Editing a nanobody against a TetR family regulator

The target is a bacterial TetR family transcriptional regulator: MKKKQRLTGAERRIQLMEIGRSVFASKGYEATSIEEVAQQAGVSKPIVYEHFGAKEGLYAAIVDRELEDLVARVSTSIAQGTPRQRFEDAVLAFMAYVKEEPAGFAVLTRDSPTAAARRGLTRVIDDLAQRVSDVFRSEFERAGYPPKVAPIYANALVGMVTQVGHWWAAEGKAFSTENVARHVAALGWMGLRHLPKDPAAPGAKREPRRRS

The starting nanobody, numbered sequentially along its chain: EVQLQASGGGLVQAGGSLRLSCAASGRTSLIYQGAWFRQAPGKEREFVTAIVLYNDSTSYTDSVKGRFTISRDNAKNTVYLEMNSLKPEDTAVYYCATSRRASSSYAASENFYNYWGQGTQVTVSS

Predicted structure:
């Protein structure tokens, strides 16, 4: 039986973005065609172009939405709770995103051939790292740590969680995302809990610099 | 697994004020956007306002701009609606809703929201 299909322009745009996300995630940017997206949506190619202008526009819109969602999930988690809870909840939120939005995660983490899409992704990933760094700067000041090193730790933790997410999506699904998140959070929290104020301070062993 | 409890409704004279609360319990780490919708007798449910919880980005339907203010207290897992200069046309059951995703552009779409509270009645007498 035919079902009623009355989509507003806004609902059509959402549909096209969801379908486009799935195709981009499975085939990559280069192999994806607007014709395939239109065909799966039951619309003509001109309708897709009206909403997005080009394949690049559709891709950029998808990336922007996924980044908004991921940034919101992680930023919310680092803004509330005890320091331990905030870290654990952030890792859990990230892993939940990887599990719940695998197409989104694939789109966000695959190489993009366009400078505009790369620039958008790089800027939002940098924004996420900056937000984590701001939290660490505040915590470091409260604990008497030098706040200027906070970006080092923020980028290290974002990199660690991102790499574990890639591994889990490809190979690690025998473990639940909750289990993975607990292990990653434990590793990061033990490092943060034992963090010396100055790892290079006197009394630390140093290797001689080589002369060239 | 998120439960929402809306409260603060009541009877008020035109020109009066009310403050609604929407307290979330359960797995509140899953919510990233809050909203208020309302349903007047005999009408379809309509969007009133939304807030993106991490950056406080807000949106309002035109008929409430300047009179209603949405806010949140993330430590209490609660979203508020401050309603001022109430009119008889504001009489409705008010529903809070939350989403597992954040999107400013989807804020008015009911299908964007995953969890819904039971309503609280607001009645504005003339």

All structures and binding effects described here are predicted by computation, and none has been measured in the laboratory.

Step 1 makes the edit A102G in the nanobody's CDR3. The starting design has no reliable placement on the target, so A102 has no known partner. Computed binding goes down. The variant finds no settled position either, which leaves no contacts to explain the change, and the starting sequence remains the working design.

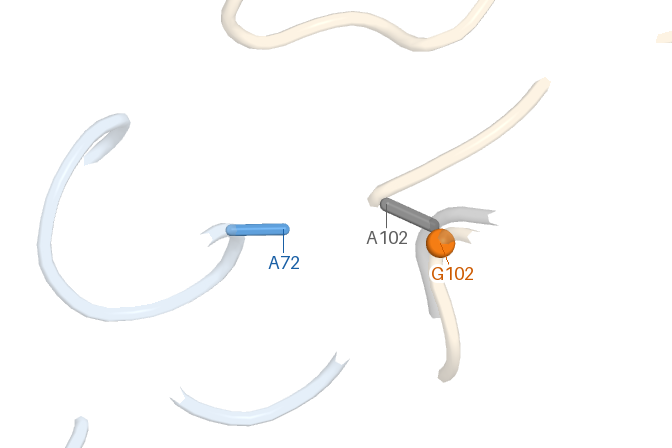
A102G near target A72, with the old side chain in gray, the new one in orange and target residues in blue. In every panel, a dashed line is a polar contact in that particular model; only those that persist from model to model count as bonds in the text.

Step 2 tries S103L+S105D, replacing two CDR3 serines that likewise have no defined contacts. Predicted binding is much stronger, and the pair enters the working design. The nanobody now docks, with L103 lying against target R65 and D69, and D105 forming a salt bridge with the same arginine. A target arginine offers both a hydrocarbon stem and a charged tip, so a leucine and an aspartate plausibly suit it together, though this step cannot divide the credit.

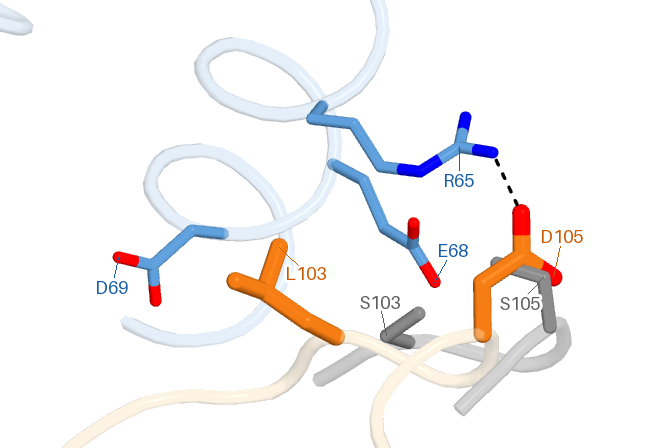
S103L+S105D with target R65, E68 and D69.

Step 3 turns to CDR2 with Y54I. The tyrosine rests on target A72, S75 and T76. The variant is predicted to bind far more weakly and is set aside. It no longer docks convincingly, perhaps because isoleucine, which branches close to the backbone, cannot reproduce the flat ring's fit against this helix.

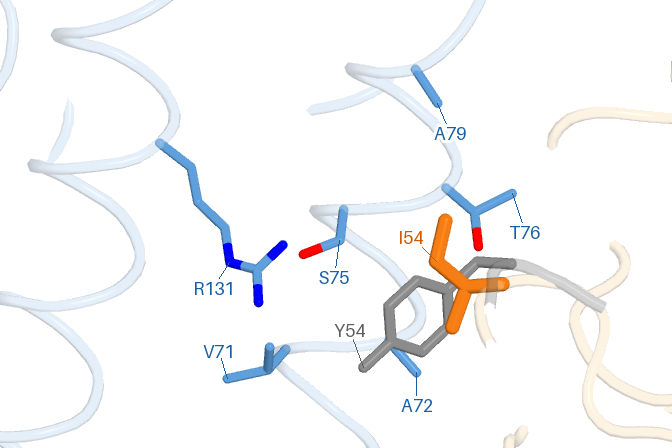
Y54I with target residues including A72, S75 and T76.

Step 4 tests Y54G, removing the same ring from target A72, S75 and T76. Computed binding goes up, and the edit is kept. The backbone of G54 hydrogen bonds to target T76, and CDR1 gains contacts: R27 pairs with target E178, L30 meets target L92, and Y32 meets target A93. Having no side chain probably lets the loop approach more closely, a benefit that outweighs the ring's packing and that isoleucine could not offer.

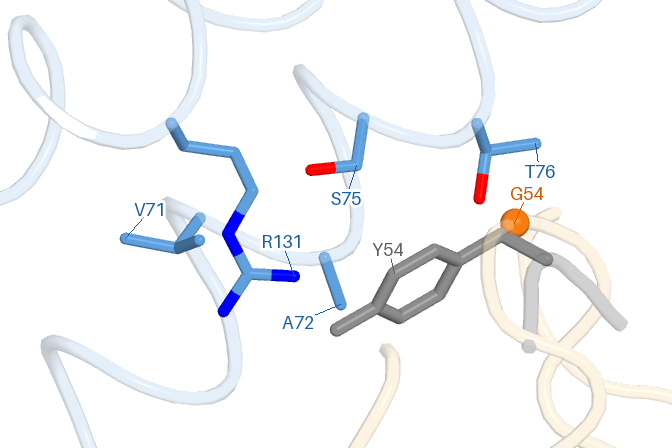
Y54G with target residues including A72, S75 and T76.

Step 5 makes Y32A in CDR1, where the tyrosine lies across target R73, T76 and A93. Predicted binding falls sharply, so Y32 stays. With alanine the complex has no dependable arrangement. The ring spans two helical stretches of the target and likely acts as an anchor that a methyl group is too small to replace.

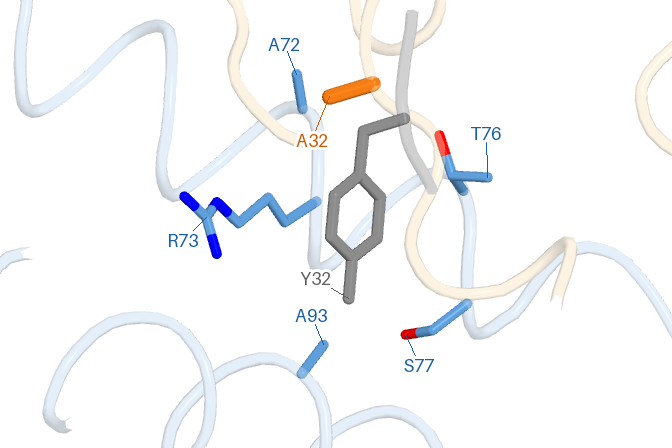
Y32A with target residues including R73, T76 and A93.

Step 6 combines G54T+S104T. G54 has its backbone hydrogen bond to target T76, while S104 in CDR3 bonds to target E68 through both backbone and side chain. Computed binding goes down steeply, and neither edit is retained. No clear docking remains. Threonine adds a branch next to the backbone at each position and could crowd either close approach, but the two effects cannot be separated.

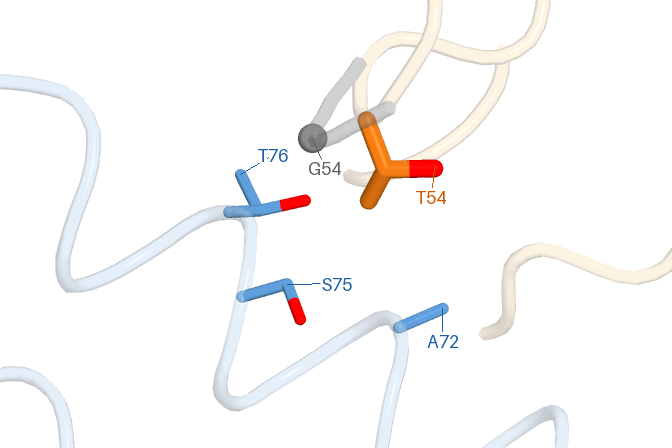
G54T, one of this step's edits, with target A72, S75 and T76.

Step 7 tries D105E+Y106F in CDR3. In the current model D105 only grazes target I14, while Y106 rests against target I14 and R65 and hydrogen bonds to target E18. The variant is predicted to bind more weakly and is dropped. E105 makes only glancing contact with target R13, I14 and M17. F106 lies against target I14, E18 and R65 but has no hydroxyl for the hydrogen bond. That loss is a plausible cause, although the longer acid may also contribute.

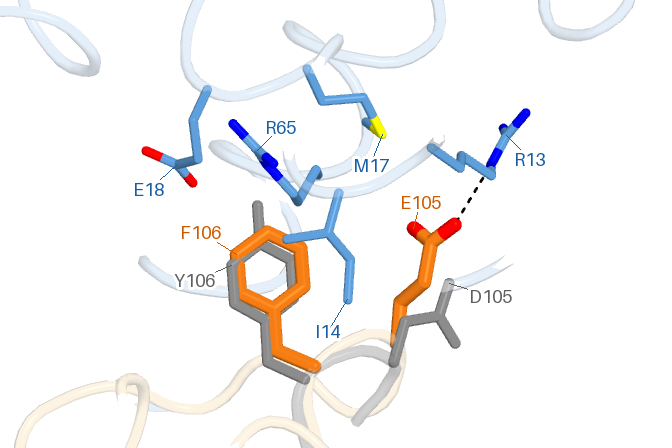
D105E+Y106F with target R13, I14, M17, E18 and R65.

Step 8 replaces two tyrosines with Y32E+Y106I. Y32 covers target R73, T76 and A93, and Y106 contacts target I14, E18 and R65. Predicted binding is much weaker, and the working design stands. The nanobody shifts, leaving E32 without a lasting partner and I106 just brushing target I14. The contacts from R27, L30 and G54 to target E178, L92 and T76 disappear, and the nanobody's R100 and R101 come near the like charges of target R73 and R65. Losing the ring at 32 may be enough to explain this, given step 5, but both edits could matter.

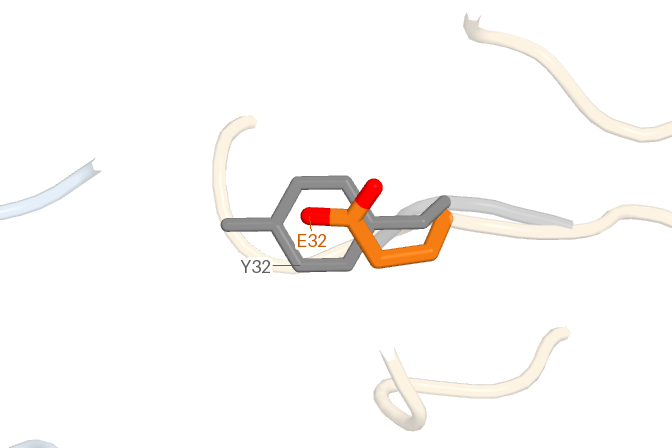
Y32E, one of this step's edits, with the earlier binder superimposed on the variant's placement and no target residue near enough to draw.

Step 9 makes R27N+I31F in CDR1. R27 forms a salt bridge with target E178, and I31 lightly touches target T76. Computed binding goes down, so both edits are discarded. Neither new residue holds a contact with the target. The likely cost is the lost charge pair, with the larger ring at 31 finding nothing to compensate.

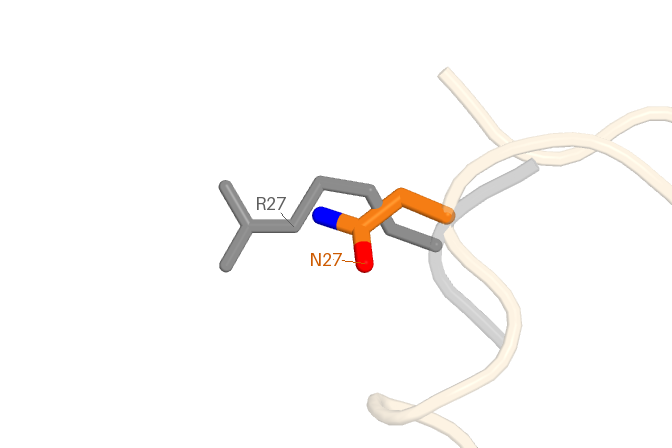
R27N, one of this step's edits, with the earlier binder superimposed on the variant's placement and no target residue within drawing range.

Step 10 tests S109L, at a CDR3 serine with no consistent target contact. This variant is predicted to bind more tightly and becomes the working design. L109 reaches target I14, and pairing these hydrophobic side chains probably extends the interface at its edge. The predicted gain comes even though the nanobody's D105 now sits near another acid, target E68.

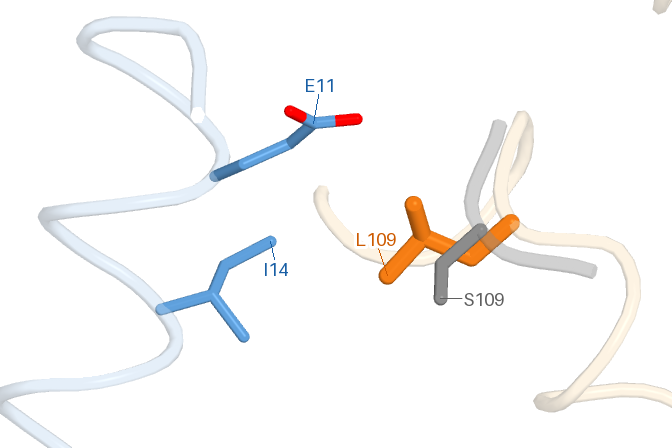
S109L with target E11 and I14.

Step 11 pairs R27I+L53I. R27 holds the salt bridge to target E178, and L53 in CDR2 skims target T76. Predicted binding drops a long way, and the pair is rejected. I27 has no stable partner, I53 still only skims target T76, and L30 picks up target A96. As in step 9, losing the arginine's charge is a reasonable suspect, though a change in CDR2 shape cannot be excluded.

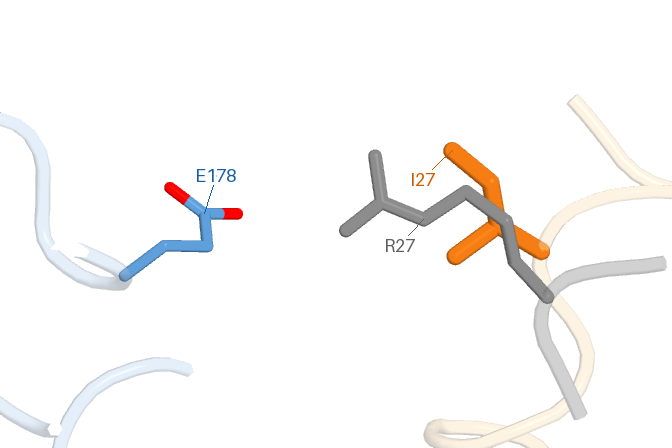
R27I, one of this step's edits, with target E178.

Step 12 tries R100F+Y106L in CDR3. The nanobody's R100 forms a salt bridge with target E100, and Y106 lies against target I14 and R65 while hydrogen bonding to target E18 and R65. The variant is predicted to bind much more weakly and is not kept. Its position on the target becomes uncertain. Both edits put purely hydrophobic groups where polar ones met charged partners, so either could be responsible.

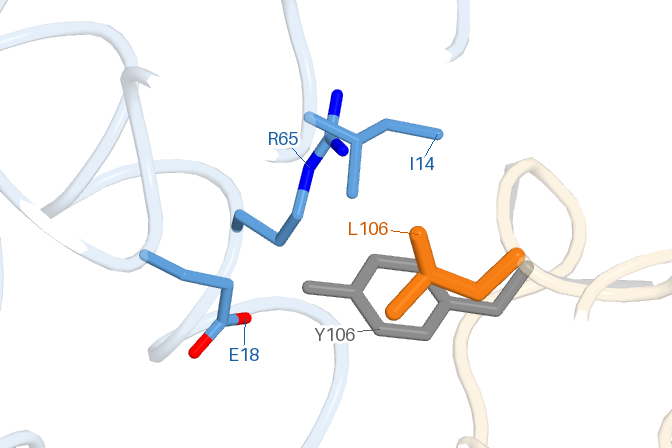
Y106L, one of this step's edits, with target I14, E18 and R65.

Step 13 makes L30N+A102K. L30 in CDR1 sits against target L92, and the backbone of A102 hydrogen bonds to target D69. Computed binding goes far down, leaving the working design unchanged. The model yields no trustworthy complex. Asparagine is a poor match for a leucine surface, and lysine may be too large where the backbone lies so close, even with target acids nearby. Neither explanation is tested alone.

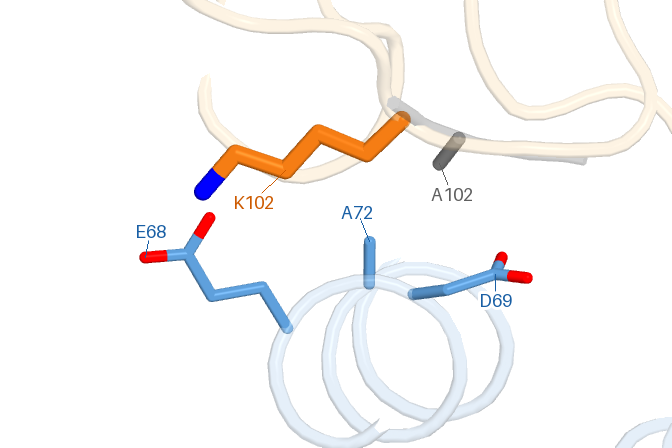
A102K, one of this step's edits, with target E68, D69 and A72.

Step 14 combines S29R+Y106N. S29 in CDR1 makes faint contact with target D89 and L92, while Y106 has its packing against target I14 and R65 and its hydrogen bonds to target E18 and R65. Predicted binding is stronger, and both edits are carried forward. R29 forms a salt bridge with target D89, and N106 keeps a hydrogen bond to target R65. D105 is no longer close to target E68, although the nanobody's R101 now lies near the like charge of target R65. The new salt bridge may drive the gain, but the edits are not separated. Position 106 can evidently do without a ring here, perhaps because asparagine still hydrogen bonds, unlike the phenylalanine, isoleucine and leucine tried earlier.

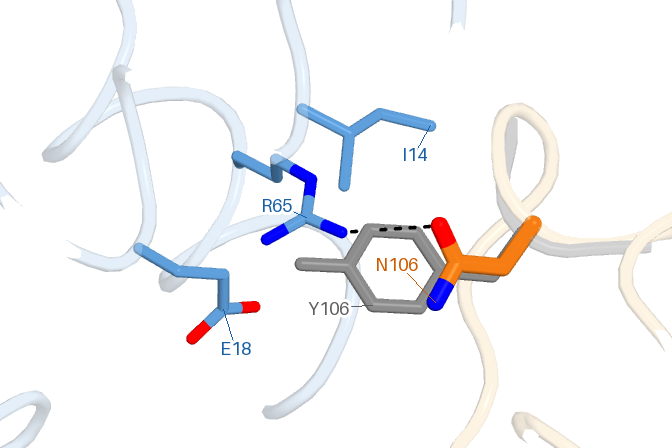
Y106N, one of this step's edits, with target I14, E18 and R65.

Step 15 tests G54Q+R101L. G54 bonds through its backbone to target T76. R101 in CDR3 forms salt bridges with target E18, E66, D69 and E101, while also lying near target R21, R65 and R73. Computed binding goes down heavily, and both original residues stay. The variant has no well-defined binding position. Leucine cannot balance that cluster of acids, which is probably a major loss, and glutamine may also obstruct the close approach that glycine allows.

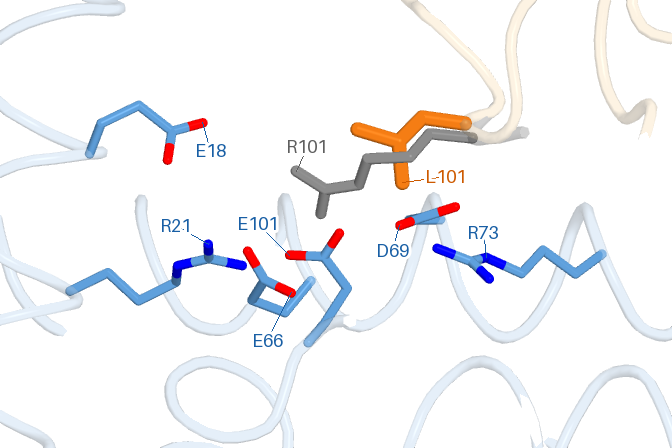
R101L, one of this step's edits, superimposed on the earlier design's placement with target E18, R21, E66, D69, R73 and E101.

Step 16 makes L53M+L103I. L53 is in slight contact with target T76, and L103 presses against target R65 and D69. Predicted binding is weaker, so the edits are left behind. Both new residues keep the old partners, and L109 regains contact with target I14, but D105 loses the salt bridge it has with target R65 in the working design. Different branching at 103 may disturb that arginine, although the methionine could play a part.

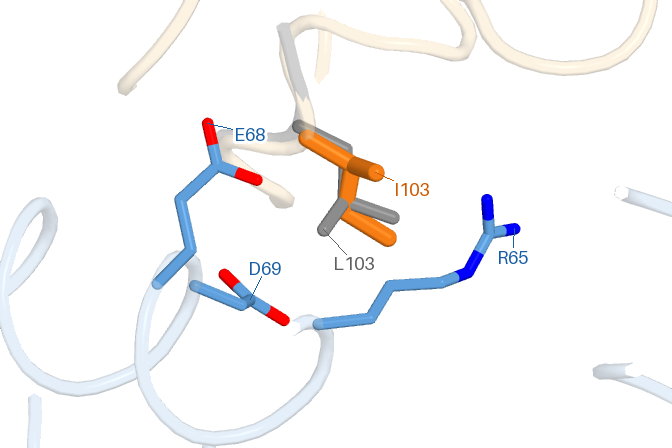
L103I, one of this step's edits, with target R65, E68 and D69.

Step 17 tries L103S, returning the leucine that lies on target R65 and D69 to the starting serine. Computed binding goes down, and leucine is retained. S103 only brushes target R65 and E68. L109 again meets target I14, but D105 and N106 both lose their bonds to target R65. This single edit shows that L103 contributes in its own right, probably by both packing and holding the arginine where its polar partners can reach it.

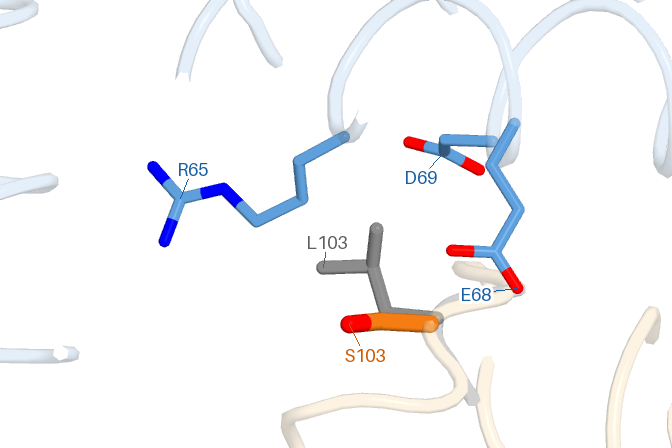
L103S with target R65, E68 and D69.

Step 18 makes I31A in CDR1, where the isoleucine has only a marginal contact with target T76. The variant is predicted to bind more weakly and is not adopted. A31 keeps that marginal contact, R29 adds packing against target D89, and the backbone of R100 gains a hydrogen bond to target R73. These contacts do not explain the decline.

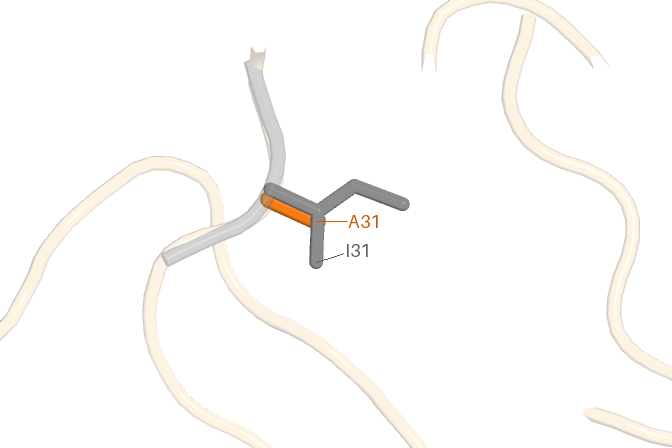
I31A, with no target residue close enough to be drawn.

The best design overall is the one from step 14, carrying S29R+Y54G+S103L+S105D+Y106N+S109L. It has a confidently modelled interface and is predicted to bind far more tightly than the starting nanobody.

Its sequence is: EVQLQASGGGLVQAGGSLRLSCAASGRTRLIYQGAWFRQAPGKEREFVTAIVLGNDSTSYTDSVKGRFTISRDNAKNTVYLEMNSLKPEDTAVYYCATSRRALSDNAALENFYNYWGQGTQVTVSS

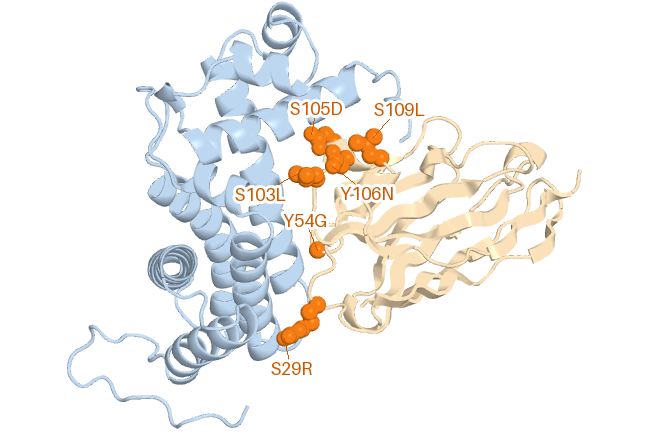
The whole final complex, with the target in pale blue, the nanobody in pale orange and side chains that differ from the start as orange spheres.

The predictions favor a CDR3 that matches the target's charges closely. Arginine at nanobody position 101 serves the acidic cluster of target E18, E66, D69 and E101, and arginine at 100 pairs with target E100. Target R65 is best met by leucine at 103, aspartate at 105 and a hydrogen-bonding residue such as asparagine at 106. Between these, the small A102 and S104 bond to target D69 and E68. Leucine is favored at 109, although its contact with target I14 comes and goes.

In the other loops, the predictions favor arginine at 29 for target D89, leucine at 30 for target L92 and A96, a tyrosine ring at 32 across target R73, T76 and A93, and glycine at 54 for a backbone bond to target T76. Framework N74 adds a contact with target Q80. R27 and I31 are worth keeping, although neither is among the final model's firm contacts.

The changes to avoid are removing the ring at 32, shrinking 31, 102 or 103, and putting a branched side chain at 54. Paired edits also argue, less directly, against enlarging 102 or 104 and against trading the arginines or the polar residue at 106 for hydrophobic side chains.